The starting design is a 92-residue minibinder that lays its first two helices against a helix of the target, a Cache domain protein from Bacteriovoracales. All the structures and binding outcomes here come from computed predictions, not measurements.

Target sequence: MKKILCILLIMTATPILAQRAKKLELVSFVKEAAAFAKSNGFKKACDEFNDGSKFKRGEFYIFAYNYKGVVLCHGAKKALIGKDLLNFKDVKGTELIKDFIREIKEGNGFVKYYWDHPETKTVKRKLGYAEKINEEYWIGSGIYFEEKE

Starting binder: SEELELQLVAFIVDVSTDPKVSEPMREVARELKEVLIQLVATNPEVEGLRANELAQRVLAAVREQMPEKAGLAAELLERWRKAMRASGYPLN

The binder's L6, V9, I37 and V40 gather around the target's L24, while binder A10, V13 and T17 continue along the helix past target K31 to A35. Binder E2 and E5 form salt bridges with target K23 and R20, and binder K33 both hydrogen-bonds to target S28 and pairs with target E32. Each step mutates the best binder so far, which I call the template.

The first step is V13A, and this variant may well bind less tightly than the template. The valine in helix 1 rests against target S28 and K31, whereas the alanine variant has no reliably modelled pose. Removing the branched side chain plausibly leaves a gap in the interface.

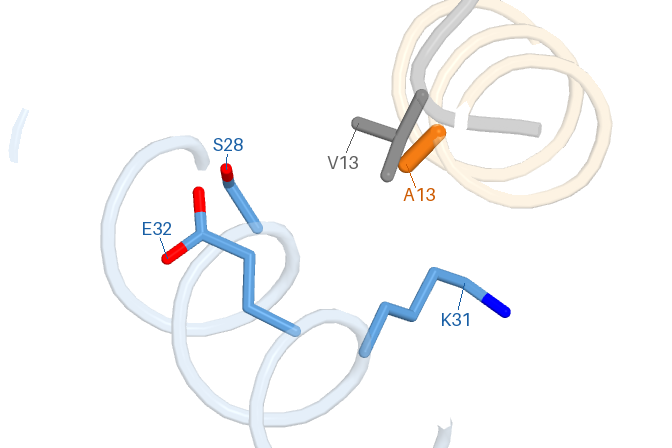
V13A near target S28, K31 and E32, with the old side chain in gray, the new one in orange and target residues in blue. Dashes in these pictures mark polar contacts in a single prediction; the text counts only contacts that most of the models share.

If the binder takes on V13Y, its engagement with the target will likely be severely impaired. Again, no dependable pose emerges. The aromatic ring is probably too large for the space beside target S28 and K31, so with alanine also losing, this position seems to need something near valine's size.

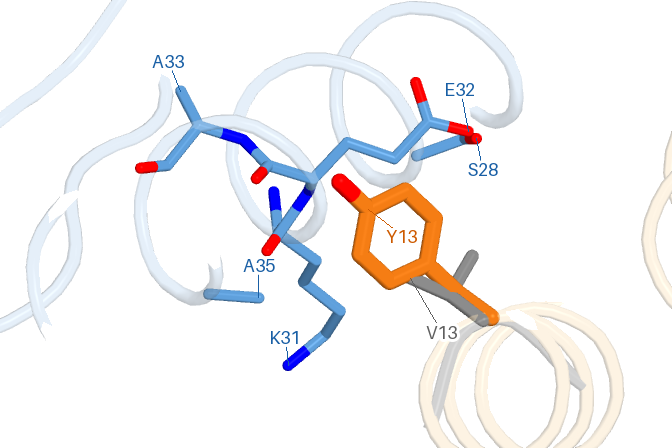
V13Y laid onto the template's pose, with target S28, K31, E32, A33 and A35.

Following E2H and P44V, predicted binding is about the same, and the template stays. Histidine trades the salt bridge with target K23 for packing against target R20 and K23, which may compensate. Position 44, in helix 3, makes no lasting target contact with either side chain.

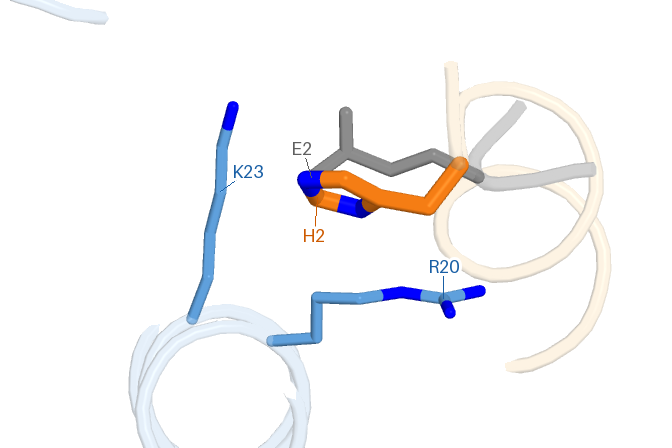
E2H beside target R20 and K23.

In models of the complex, the variant with L6S and N43Q binds far more favorably and becomes the template. The leucine in helix 1 lay against target L24 and V27, while serine only grazes L24. In the loop, glutamine brushes target L17, where asparagine had no steady partner. Binder I37 loses target L24, but helix 3 joins the interface, with P44 against target L17 and E47 against target R20. A smaller residue at 6 may let the binder settle differently, though this step cannot separate the two mutations.

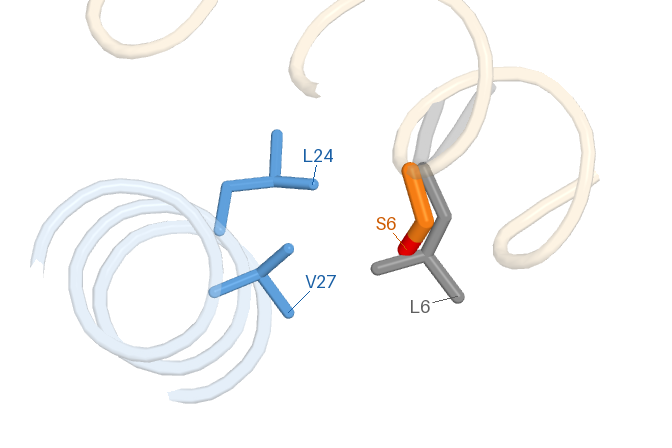
L6S beside target L24 and V27.

The variant carrying E2S and E47F may well bind much less tightly than the template. Serine reduces the salt bridge with target K23 to a hydrogen bond, and phenylalanine gives up the glutamate's contact with target R20. Elsewhere, binder D14 pairs with target K31 and binder I37 regains target L24, while V13 slips off target E32. Removing two acids from beside a positively charged patch is a plausible cause, but the blame cannot be divided.

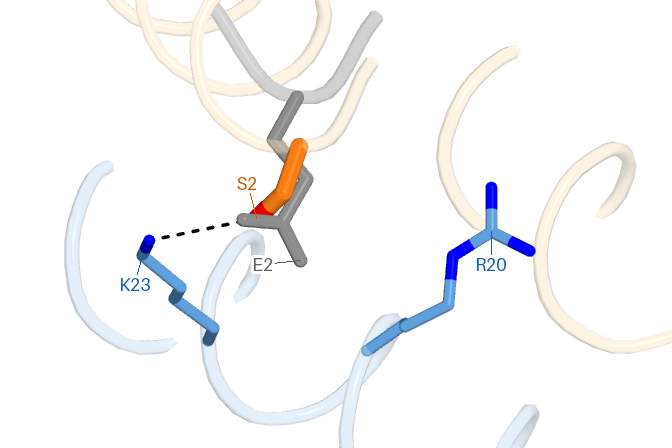
E2S beside target R20 and K23.

With V13T, engagement with the target will likely be enhanced, and this becomes the template. Threonine keeps valine's packing against target S28 and K31 and adds a hydrogen bond to S28. It no longer reaches target E32, but binder T17 now does, and binder D14 rests against target K31 and forms a salt bridge with it. This fits the alanine and tyrosine results: threonine keeps valine's size and branching while offering a hydroxyl to a polar neighbor.

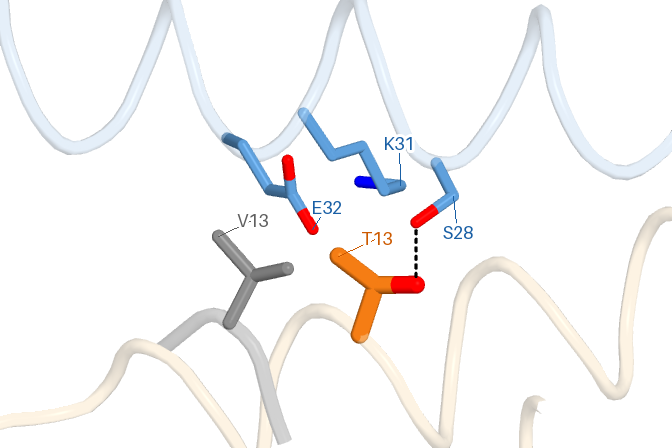
V13T with target S28, K31 and E32.

Following E47A and E53Q, predicted binding drops sharply, and the complex can no longer be modelled with confidence. Binder E47 lay against target R20, while E53, in helix 4, had no regular partner. That makes E47 the likelier suspect, especially as both variants lacking it fare badly, but each carries a second mutation.

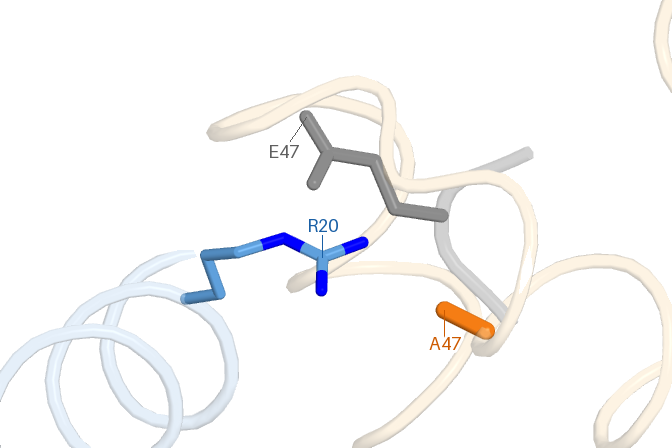
E47A laid onto the template's pose, with target R20.

In the modelled complex, the S6L variant binds far less favorably than the template. Serine only skims target K23, L24, V27 and F110. Leucine presses against K23 and L24, but the pose shifts, and binder V9, L36 and P44 lose target V27, L24 and L17, respectively. The larger side chain seems to gain local contact at the expense of the overall fit. This single reversion suggests that L6S supplied much of the earlier gain with N43Q.

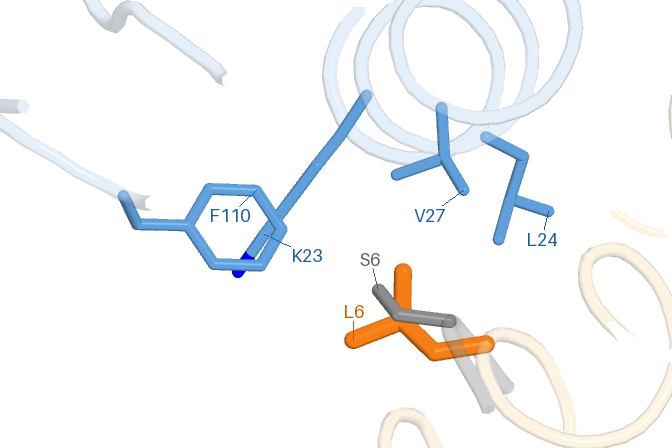
S6L with target K23, L24, V27 and F110.

Taken alone, A74R may well leave binding about as tight as the template's, and it is not carried forward. Neither side chain at this helix 5 position engages the target, which probably explains why the added bulk and charge matter so little.

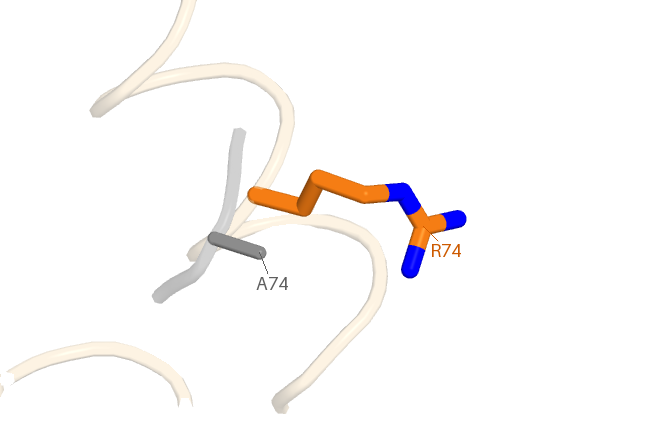
A74R, with no target residue close enough to draw.

If the binder takes on S6L and K20R, its engagement will likely be greatly weakened. Leucine again meets target K23 and L24, the pose moves, and the same contacts of binder V9, L36 and P44 disappear, although binder T42 picks up target I10. The binder's loop position 20 has no stable target contact as lysine or arginine, so the leucine seems enough to explain the loss.

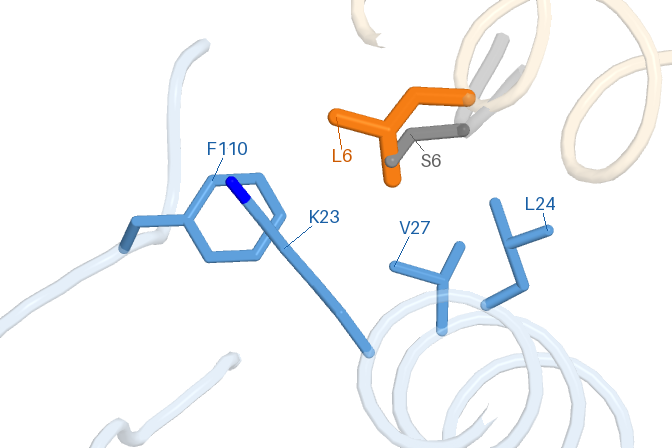
S6L, from the variant with K20R, beside target K23, L24, V27 and F110.

Following E34D and P44A, predicted binding is reduced. Position 34, in helix 2, has no steady partner before or after, but alanine at 44 loses the proline's contact with target L17. The pose shifts: binder E2 gains a salt bridge with target R20 and I37 meets target A21, while binder V9, L36 and E47 lose target V27, L24 and R20. Proline may now help seat helix 3, a role it lacked when P44V was tolerated, though E34D could also contribute.

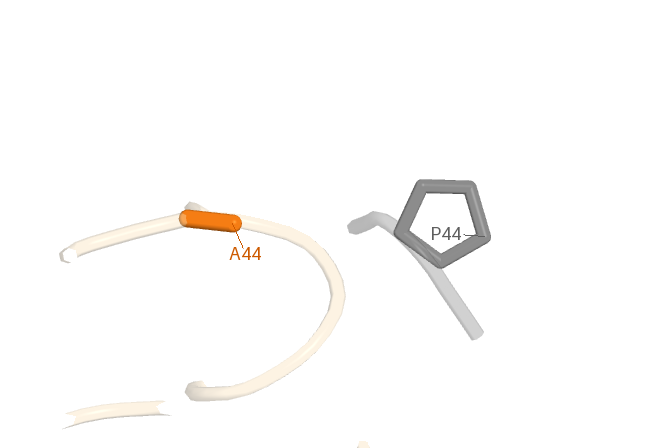
P44A, with the template laid onto the new pose and no target residue close enough to draw.

In the predicted complex, the variant with S6L and L59E binds much less favorably. Position 59, in helix 4, stays out of the interface with either residue. Leucine at 6 once more sits against target K23 and L24, and binder V9, L36 and P44 lose their partners just as with S6L alone, pointing to the same crowding.

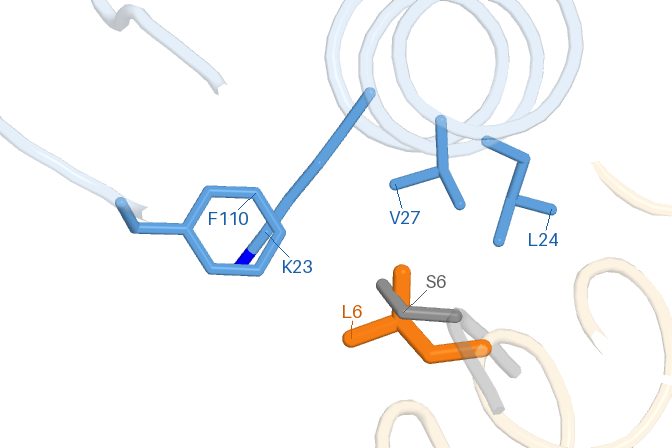
S6L, from the variant with L59E, beside target K23, L24, V27 and F110.

On its own, Q38D may well make binding far weaker. The glutamine in helix 2 has no persistent target contact, yet the aspartate variant yields no trustworthy pose, so the contacts do not explain this result. Aspartate is a poor helix former and might unsettle the helix carrying binder I37 and V40, but that is a guess.

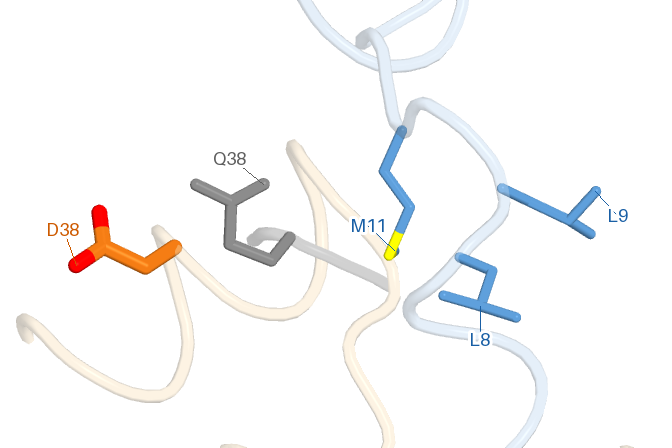
Q38D with target L8, L9 and M11.

If the binder takes on S16A and L59E, its engagement will likely be preserved, and the template is unchanged. Neither position, in helices 1 and 4, holds a target contact before or after. That L59E is tolerated here supports blaming S6L when those two came together.

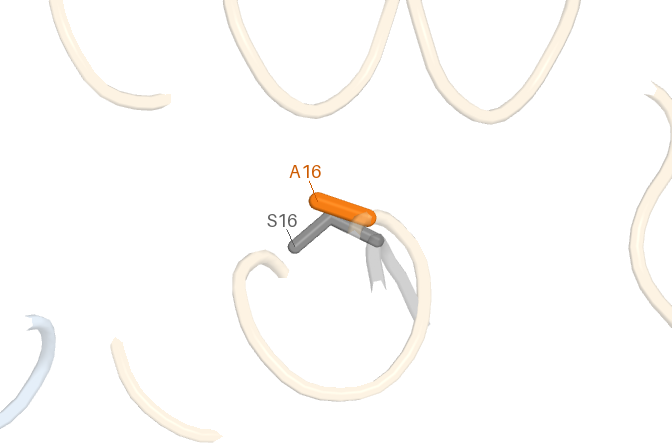
S16A, with no target residue close enough to draw.

Following K33Y and Q43L, predicted binding is greatly reduced. Tyrosine still touches target S28 but loses the lysine's hydrogen bond to it and the salt bridge with target E32. Residue 43, which brushed target L17, now makes a backbone hydrogen bond to target R20. Binder V40 and E45 also gain contacts with R20, and V9 with target S28, while binder L36, I37 and P44 lose target L24, E25 and L17. Losing the lysine's polar bonds is a plausible cause, but the loop mutation may share responsibility.

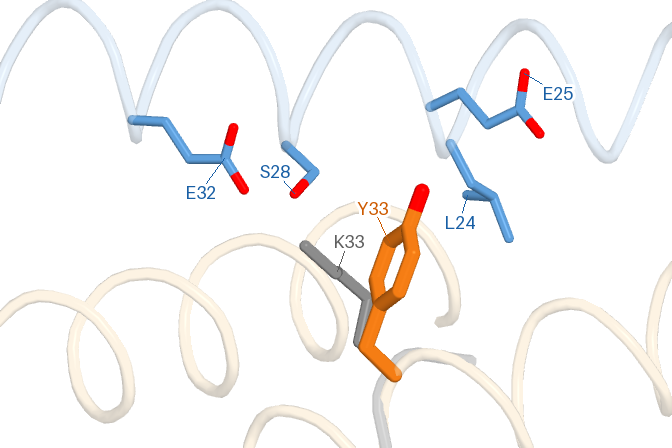
K33Y with target L24, E25, S28 and E32.

The best design overall carries L6S, N43Q and V13T. It has a confidently modelled interface and is predicted to bind far better than the start.

Final binder: SEELESQLVAFITDVSTDPKVSEPMREVARELKEVLIQLVATQPEVEGLRANELAQRVLAAVREQMPEKAGLAAELLERWRKAMRASGYPLN

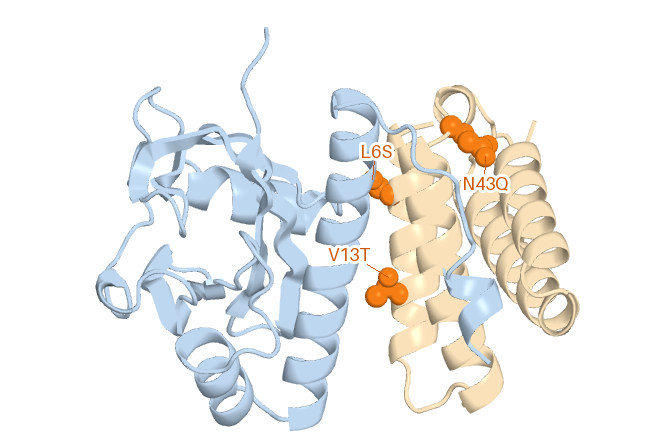
The final complex, with the target in pale blue, the binder in pale orange and the side chains that differ from the start as orange spheres.

For this target, the predictions favor hydrophobic side chains at binder positions 9, 36, 37 and 40 around target L24, with a small serine at 6 that appears to let them settle. At 13 they favor threonine, compact and able to hydrogen-bond to target S28. The best model surrounds this core with complementary charges: binder E2, E5 and D14 pair with target K23, R20 and K31, and binder K33 with target E32. Binder P44 and E47 extend the interface over target L17 and R20. K33, P44 and E47 look worth keeping, though none was mutated alone.

The predictions argue against leucine at 6, alanine or tyrosine at 13, and aspartate at 38. The mutations tried at 16, 59 and 74, which make no steady target contact, bring no predicted benefit.